# Side-chain changes in a minibinder against a DUF3237 domain-containing protein

Target, from a Bacteroidales bacterium: MWEAKVKIGQMKVVGESKRGVRRVIPITGGSFSGPKMKGEVLPGGEDWQLVRPDGDTELYARYLLRTHDGHTLQVLNQALMHTDPQSKAFYCKSVLDIEAPENSPYDALNHAIFLGTLTMPQLKAGEEPYVIIGVYKVL

Starting binder: SDKKILKEFRKLGKDFKKIYKDAGNDKKAKLDVIKKFNYDAFMFYMSHKDNFKSKKDKKEFDKLYNKYSDLFDKLKKELK

Predicted starting complex, target first:
């Protein structure tokens, strides 16, 4: 469907809570592009992360997209990150729920479930931080 | 403190090197260990990069992150 470069801001840390280690990462902007759609990631969203007592991380990101033709989409992206302690297999996959204006070219997004991937870029100190989100329709 | 953050970041790299060595000859396991370390280093850097009080310690923190980033590239190439 598309790939997004999601810019992130200063992490806010709650620390150890009754549920695990809670942290929040602001989403400060970015861009997305795919075969049929492109646009910007709007600032103001957040990724609410929980590191569970078993070591897995739950990621819960909610933010807005602006399409190049001026429509606003909502993204809810829920991920699980797990590293197998024996095989060392690294797993990070998500399910996305997307809301689009019904009277727009993007109404089809209201009628599908999406899967997501997370890729960490190779960054250096001083570079603007972002993550790469791949979005795929469940057929 | 700045010094505690640096110590913890160095420990993260030390722990990675041990886990990477312990994966032995398993190329897939080693690649997954690199992915995990890349994520952990990135998240640690993001959580602390703007919280330094000392310019000297911030410079050392940035230098260490860049070394970890270079290490990722080197190890990924060696495993291909």
């Amino acid at each position: 469907m598309w790939e997004a470069k999601v810019k992130i801001g200063q992490m806010k840390v709650v620390g150890e809570s009754k549920r695990g280690v809670r942290r929040v990462i602001p989403i400060t902007g970015g861009s997305f592009s795919g075969p049929k759609m492109k646009g910007e990631v709007l600032p103001g969203g957040e990724d609410w992360q929980l590191v569970r007592p078993d070591g897995d991380t739950e990621l819960y990101a909610r933010y807005l997209l602006r399409t190049h033709d001026g429509h606003t989409l909502q993204v809810l992206n829920q991920a699980l990150m797990h590293t197998d302690p024996q095989s060392k297999a690294f797993y990070c996959k998500s399910v996305l729920d997307i809301e689009a204006p019904e009277n727009s070219p993007y109404d089809a997004l209201n009628h599908a479930i999406f899967l997501g991937t997370l890729t960490m870029p190779q960054l250096k100190a001083g570079e603007e931080p972002y993550v790469i989100i791949g979005v795929y329709k469940v057929l | 403190s700045d010094k505690k953050i640096l110590k913890e970041f160095r420990k993260l790299g030390k722990d990675f090197k041990k886990i990477y060595k312990d994966a032995g000859n398993d190329k897939k396991a080693k690649l997954d260990v690199i992915k995990k370390f890349n994520y952990d280093a990135f998240m640690f850097y993001m959580s602390h990069k703007d919280n330094f009080k000392s310019k000297k310690d911030k410079k050392e923190f940035d230098k260490l992150y860049n070394k970890y980033s270079d290490l990722f590239d080197k190890l990924k190439k060696e495993l291909k």

The site comprises target strands bearing Ile8, Arg23, Ile25, Met81 and Phe90, and loops around Gln10 and from Met120 to Pro129. The binder's second helix crosses the strands, while its third meets target Gln122 to Ala125.

All structures and binding outcomes here are predictions, untested by experiment. Each mutant is made from, and compared with, the best design so far, called the parent.

## Isoleucine 19 to methionine

Ile19, in the binder's first helix, rests against target Lys88. With methionine there, computed binding goes down. The same contact persists, so the interface offers no clear explanation; branched isoleucine may simply pack more firmly.

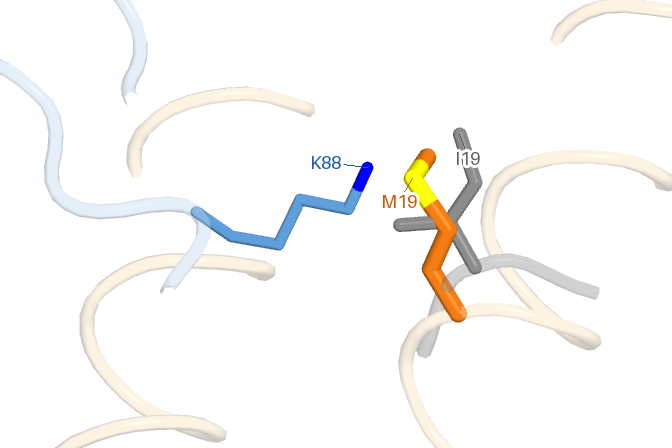
Isoleucine 19 to methionine beside target Lys88, with the old side chain gray, the new one orange and the target blue. Here and below, any dashes link polar atoms that lie close in one sampled model; some don't hold up in repeat predictions, and the text doesn't count them.

## Aspartate 62 to tryptophan

Asp62, in the binder's third helix, touches target Ala125. Tryptophan makes computed binding go down. The ring covers target Leu123 to Ala125, but binder Tyr45, Tyr65 and Asn66 lose packing on that loop, suggesting that it crowds out its neighbors.

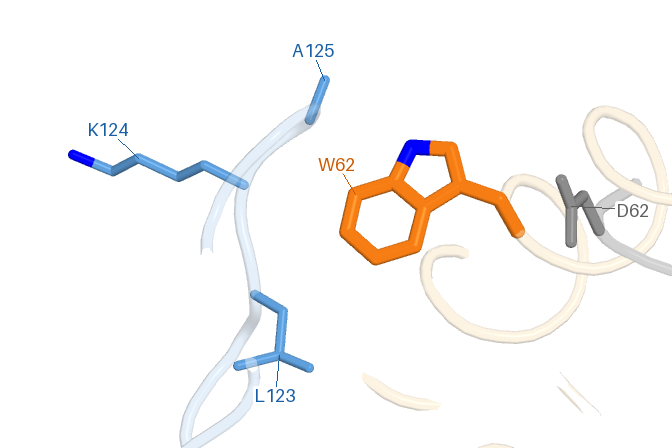
Aspartate 62 to tryptophan, with target Leu123, Lys124 and Ala125.

## Asparagine 66 to glutamate

Binder Asn66 lies against target Lys124 and hydrogen-bonds to the Ala125 backbone. Computed binding goes down in the glutamate mutant. The bond survives, but the Lys124 packing disappears and no salt bridge replaces it. The longer side chain may fit this loop poorly.

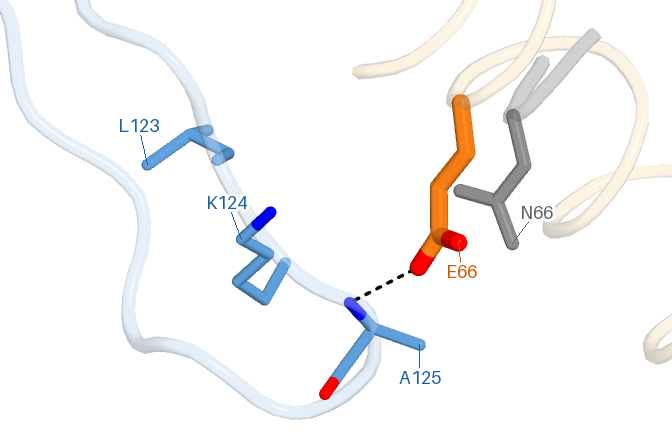
Asparagine 66 to glutamate, with target Leu123 to Ala125.

## Asparagine 38 to serine

Asn38, in the binder's second helix, only grazes target Met120 and Pro121. With serine, computed binding goes up, and this mutant becomes the parent. Ser38 hydrogen-bonds to target Gln122, and binder Tyr39 gains a bond to target Gln49. A smaller residue may let the helix settle better.

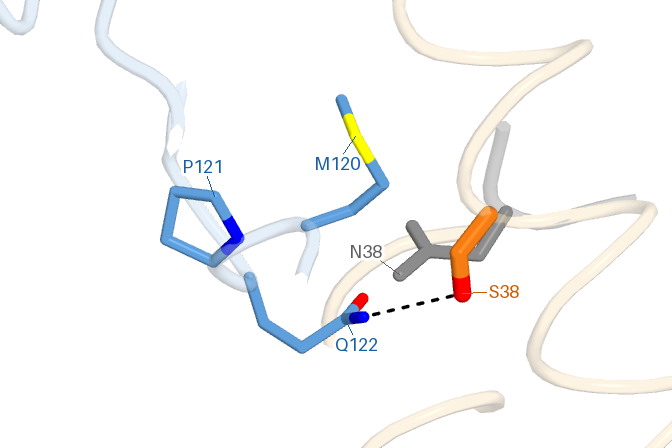
Asparagine 38 to serine, with target Met120, Pro121 and Gln122.

## Phenylalanine 42 to isoleucine

Binder Phe42 sits among hydrophobic target residues Ile8, Met120, Pro129 and Val131. Computed binding goes down with isoleucine. Of these partners only Met120 remains, perhaps because a side chain branching next to the backbone reaches poorly into the patch.

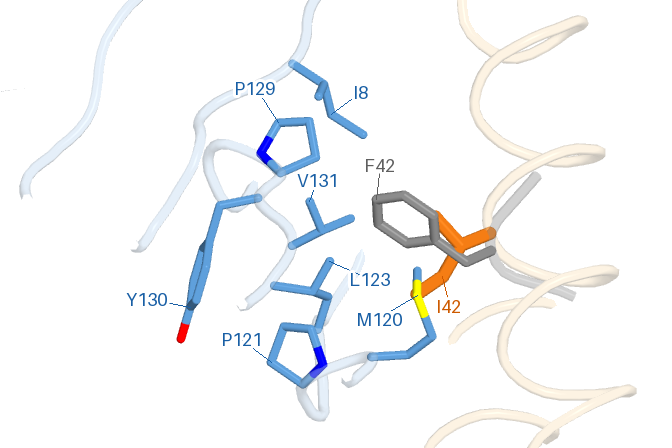
Phenylalanine 42 to isoleucine, with target Ile8, Met120, Pro129 and Val131.

## Tyrosine 65 to valine

Tyr65, in the binder's third helix, leans on target Lys124. Valine sends computed binding down. It touches target Leu123 and Ala125 instead, while binder Ser38 and Phe72 lose hold of target Gln122. A ring may support this loop better than a short, branched side chain.

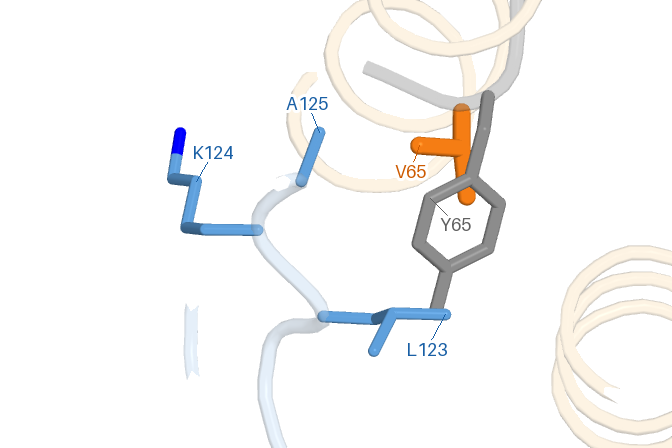
Tyrosine 65 to valine, with target Leu123 to Ala125.

## Valine 33 to glutamate, tyrosine 39 to glutamate, aspartate 50 to glutamine, aspartate 70 to glutamate

Binder Tyr39 hydrogen-bonds to target Arg23 and Gln49 and contacts Met81, Leu118 and Met120. Binder Asp70 forms a salt bridge with target Lys124, while Val33 and Asp50 skim target Lys88 and Gln10, respectively.

Computed binding goes down sharply, and the mutant cannot be placed reliably on the target. Exchanging the ring at 39 for a charge amid hydrophobic residues is a plausible cause, though no change is tested separately.

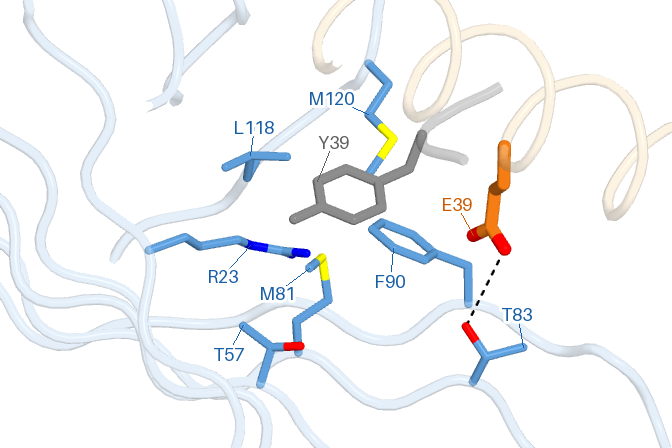
Tyrosine 39 to glutamate, with target Arg23, Met81, Leu118 and Met120.

## Phenylalanine 42 to leucine

The parent's Phe42 contacts target Ile8, Met120, Pro129 and Val131. With leucine, computed binding goes up, and the change is kept. Leu42 meets target Ile8, Met120 and Leu123, and binder Met46 gains a backbone-to-backbone hydrogen bond with target Met11. Leucine branches farther out than isoleucine and is smaller than phenylalanine, which may preserve reach while letting the helix approach.

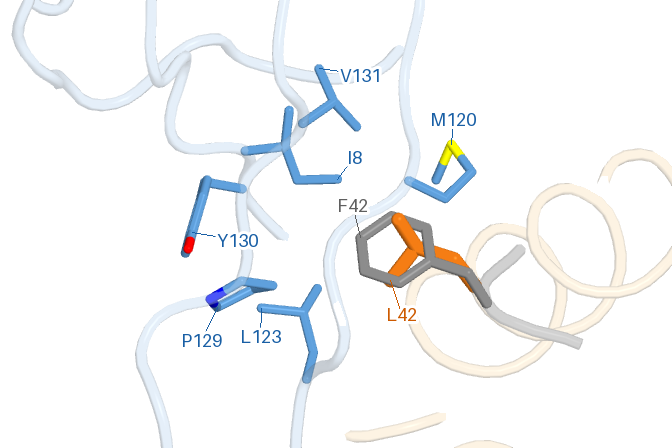
Phenylalanine 42 to leucine, with target Ile8, Met120 and Leu123.

## Serine 69 to glutamine

Ser69, in the binder's third helix, hydrogen-bonds to the backbone of target Leu123. Computed binding goes up with glutamine, giving a new parent. Gln69 packs against target Gln122, which also regains binder Ser38 and Phe72 as partners. Better coverage of this loop may outweigh the contacts that binder Leu42 loses with target Met120 and Leu123.

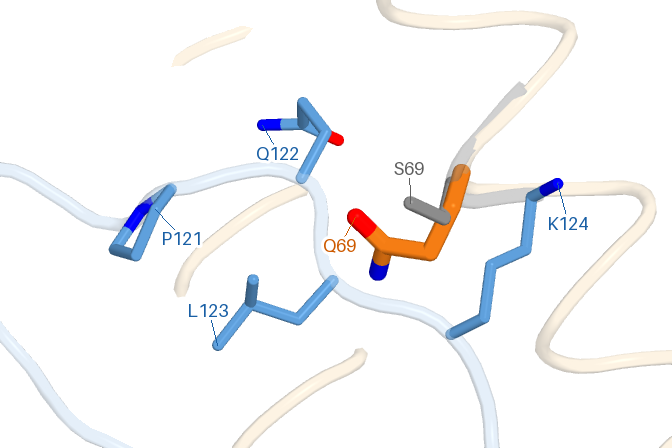
Serine 69 to glutamine, with target Pro121 to Lys124.

## Methionine 46 to leucine

Binder Met46 touches target Ile8, Gly9 and Pro129, and its backbone bonds to Gln10 and Met11. Leucine leaves computed binding about level, so the parent stays. Leu46 trades target Gly9 for Ile25 and keeps both bonds, suggesting that either aliphatic side chain serves.

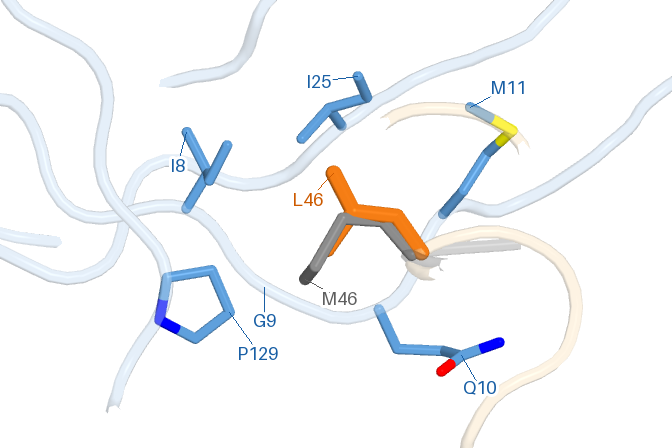
Methionine 46 to leucine, with target Ile8 to Met11, Ile25 and Pro129.

## Aspartate 32 to tyrosine, leucine 42 to tyrosine, lysine 49 to serine, asparagine 51 to glycine

Binder Asp32 contacts target Ala89 and Phe90 and hydrogen-bonds to the latter's backbone. Binder Leu42 meets target Ile8, while the binder's loop residues Lys49 and Asn51 brush target Gln10.

Computed binding goes down steeply, with no trustworthy docked arrangement. Tyrosine might disrupt the backbone bond at 32 or bury a hydroxyl at 42, but the effects cannot be separated.

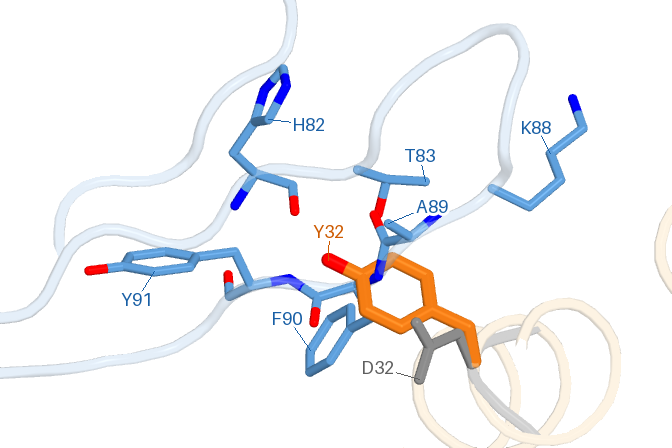
Aspartate 32 to tyrosine, overlaid on the parent's pose near target Ala89 and Phe90.

## Lysine 35 to proline, lysine 36 to glutamate, glutamine 69 to asparagine, phenylalanine 72 to tryptophan

Both binder lysines lie against target Phe90, with Lys36 also reaching Thr83. Binder Gln69 and Phe72 contact target Gln122.

Computed binding goes down by a wide margin. Binder Asn69 shifts to target Leu123, Trp72 finds no stable partner, and Asp32 loses its grip on target Phe90. Proline may distort the second helix, although any of the changes could contribute.

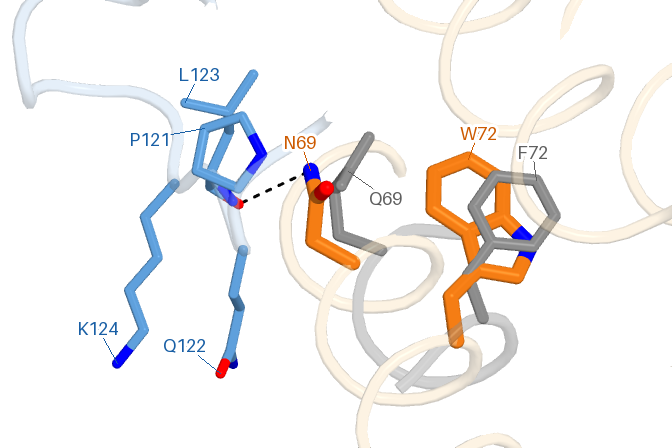
Glutamine 69 to asparagine and phenylalanine 72 to tryptophan, with target Pro121 to Lys124.

## Lysine 35 to phenylalanine

Binder Lys35 packs against the ring of target Phe90. With phenylalanine, computed binding goes down sharply. The new ring also reaches target Leu118 and Met120, but hydrogen bonds from binder Tyr39 to target Arg23 and from binder Ser38 to target Gln122 vanish. The extra packing may pull the helix out of position.

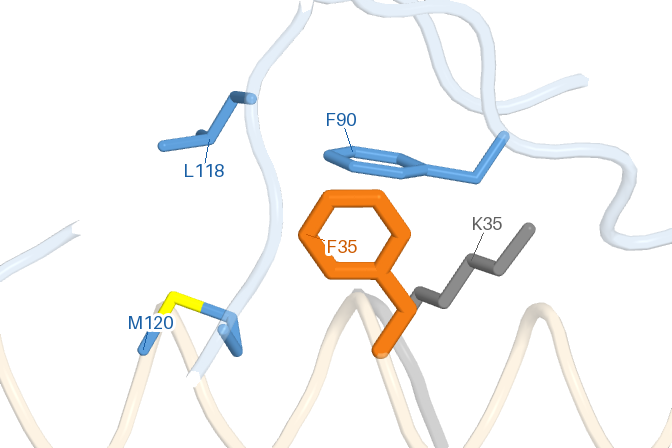
Lysine 35 to phenylalanine, with target Phe90, Leu118 and Met120.

## Lysine 36 to leucine, lysine 49 to leucine, asparagine 66 to aspartate, phenylalanine 72 to threonine

Binder Lys36 contacts target Thr83 and Phe90, and binder Lys49 is marginally in touch with target Gln10. Binder Asn66 holds target Lys124 and the Ala125 backbone, and binder Phe72 meets target Gln122.

Together the changes make computed binding go down. The first three positions keep their contacts. Binder Thr72 hydrogen-bonds to target Gln122, but binder Ser38, Gln69 and Asp73 all release that residue, which may account for the decline without implicating any one change.

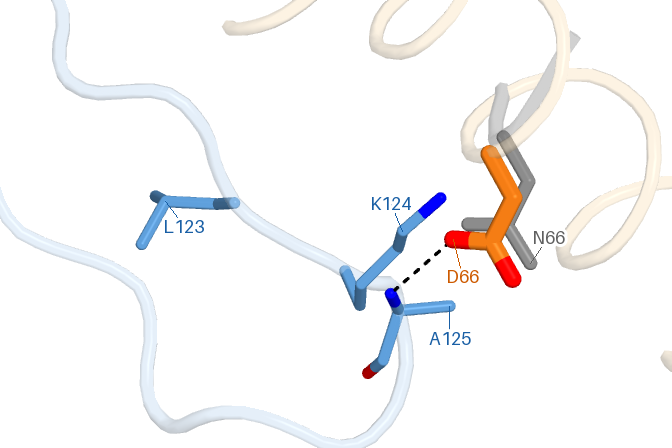
Asparagine 66 to aspartate, with target Leu123 to Ala125.

## Lysine 35 to glutamate

This change reverses the charge of binder Lys35, beside target Phe90. Computed binding goes down. Glu35 retains Phe90, adds target Thr119 and Met120, and bonds to the Met120 backbone, so its contacts do not explain the result. Lysine's positive charge may suit the aromatic ring, which would also fit the phenylalanine mutant.

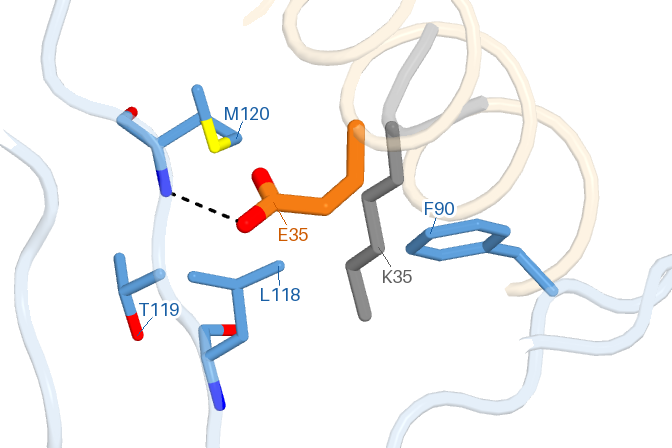
Lysine 35 to glutamate, with target Phe90 and Leu118 to Met120.

## Methionine 46 to leucine, serine 47 to glutamate, lysine 49 to tyrosine, tyrosine 65 to phenylalanine

Binder Met46 contacts target Ile8, Gly9 and Pro129. Binder Ser47 touches target Met11 and bonds through its backbone to target Gln10, which binder Lys49 hardly reaches. Binder Tyr65 rests on target Lys124 and Ala125.

Computed binding goes up, and all four changes carry forward. Binder Leu46 reaches target Ile25, Glu47 adds target Val13, and Phe65 adds target Leu123. Binder Tyr49 packs on target Gln10 and hydrogen-bonds to its backbone. Leu46 alone makes little difference, so the gain probably involves the other changes, in unknown shares.

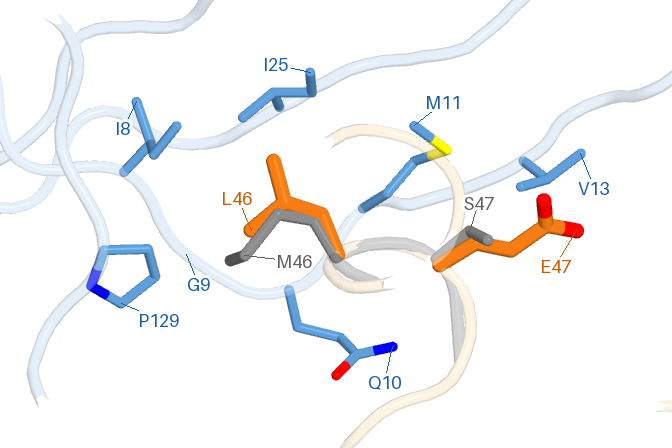
Methionine 46 to leucine and serine 47 to glutamate, with target Ile8 to Met11, Val13 and Ile25.

## Lysine 35 to isoleucine, tyrosine 39 to glutamine, tyrosine 45 to threonine, glutamine 69 to phenylalanine

Binder Lys35 contacts target Phe90, and binder Tyr39 bonds to target Arg23 and Gln49 while touching Met81 and Met120. Binder Tyr45 and Gln69 bond to the target backbone at Gly126 and Leu123, respectively.

Computed binding goes down. Binder Ile35 and Phe69 still pack, but Gln39 retains only target Met81 and Thr45 leaves the Gly126 loop. All those hydrogen bonds are lost, a likely collective cost.

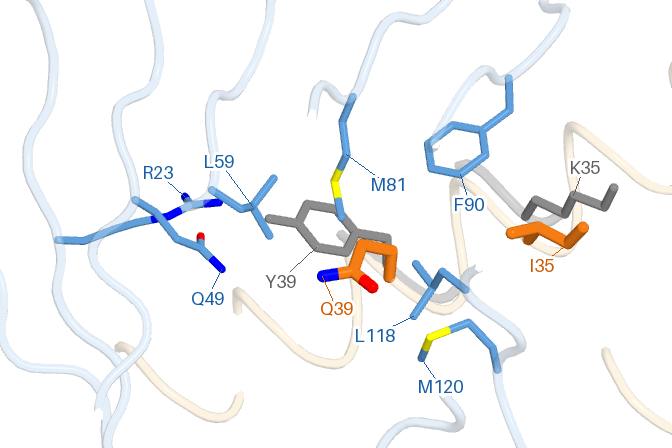
Tyrosine 39 to glutamine and lysine 35 to isoleucine, with target Arg23, Gln49, Met81 and Phe90.

## Leucine 46 to tyrosine

Binder Leu46 nestles among target Ile8, Ile25 and Pro129. Tyrosine drives computed binding far down. Its backbone bonds persist, but it loses both isoleucines, and binder Tyr45 and Tyr49 lose their hydrogen bonds to the target backbone. A space that accepts methionine or leucine appears unsuited to a large, polar-tipped ring.

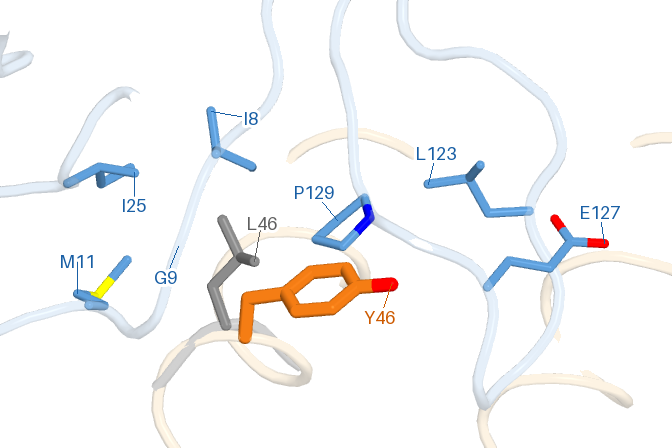
Leucine 46 to tyrosine, with target Ile8, Ile25 and Pro129.

## Aspartate 50 to glycine

Asp50, in a binder loop, hydrogen-bonds through its backbone to target Gln10. Computed binding is essentially unchanged with glycine, and the parent is retained. The bond persists, as expected for an interaction that needs no side chain.

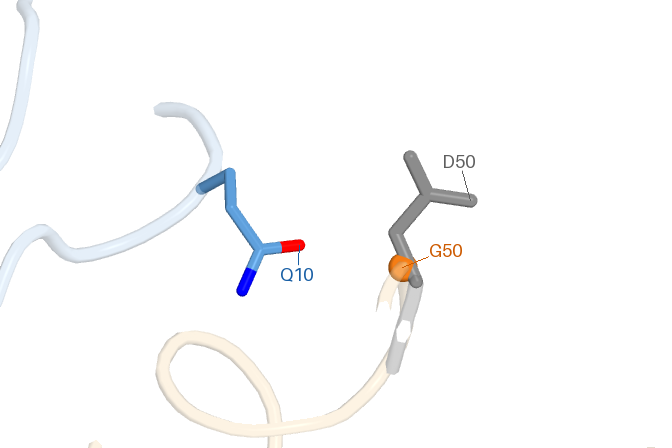
Aspartate 50 to glycine, beside target Gln10.

## The final design and the target's preferences

Best design overall: SDKKILKEFRKLGKDFKKIYKDAGNDKKAKLDVIKKFSYDALMFYLEHYDNFKSKKDKKEFDKLFNKYQDLFDKLKKELK

It carries Ser38, Leu42, Leu46, Glu47, Tyr49, Phe65 and Gln69. Its computed binding is far above that of the starting binder, and its interface is predicted with confidence.

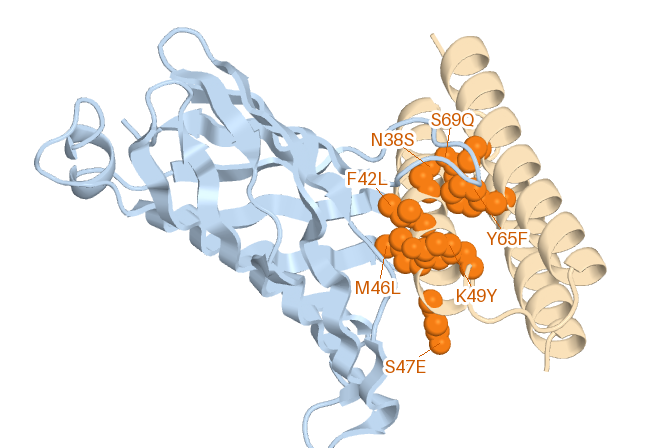
The final complex, with the target pale blue, the binder pale orange and changed side chains as orange spheres.

The predictions favor medium-sized aliphatic residues on the binder's second helix: leucine at 42 near target Leu123, and leucine or methionine at 46 against target Ile8 and Pro129. They also favor a small serine at 38 and lysine at 35, over target Phe90. Binder Asp32, Tyr39 and Tyr45 supply hydrogen bonds that seem worth keeping, although they are replaced only in combinations.

Along target Gln122 to Ala125, the preferred binder residues are an aromatic ring at 65, asparagine at 66 and glutamine at 69. Binder Glu47 and Tyr49 extend the interface around target Gln10 to Val13 as part of a favorable group, while position 50 tolerates glycine.

The predictions disfavor methionine at binder position 19, isoleucine at 42, valine at 65, glutamate at 35 or 66, and large rings at 35, 46 or 62. Added contacts at one position often come at the expense of those its neighbors already make.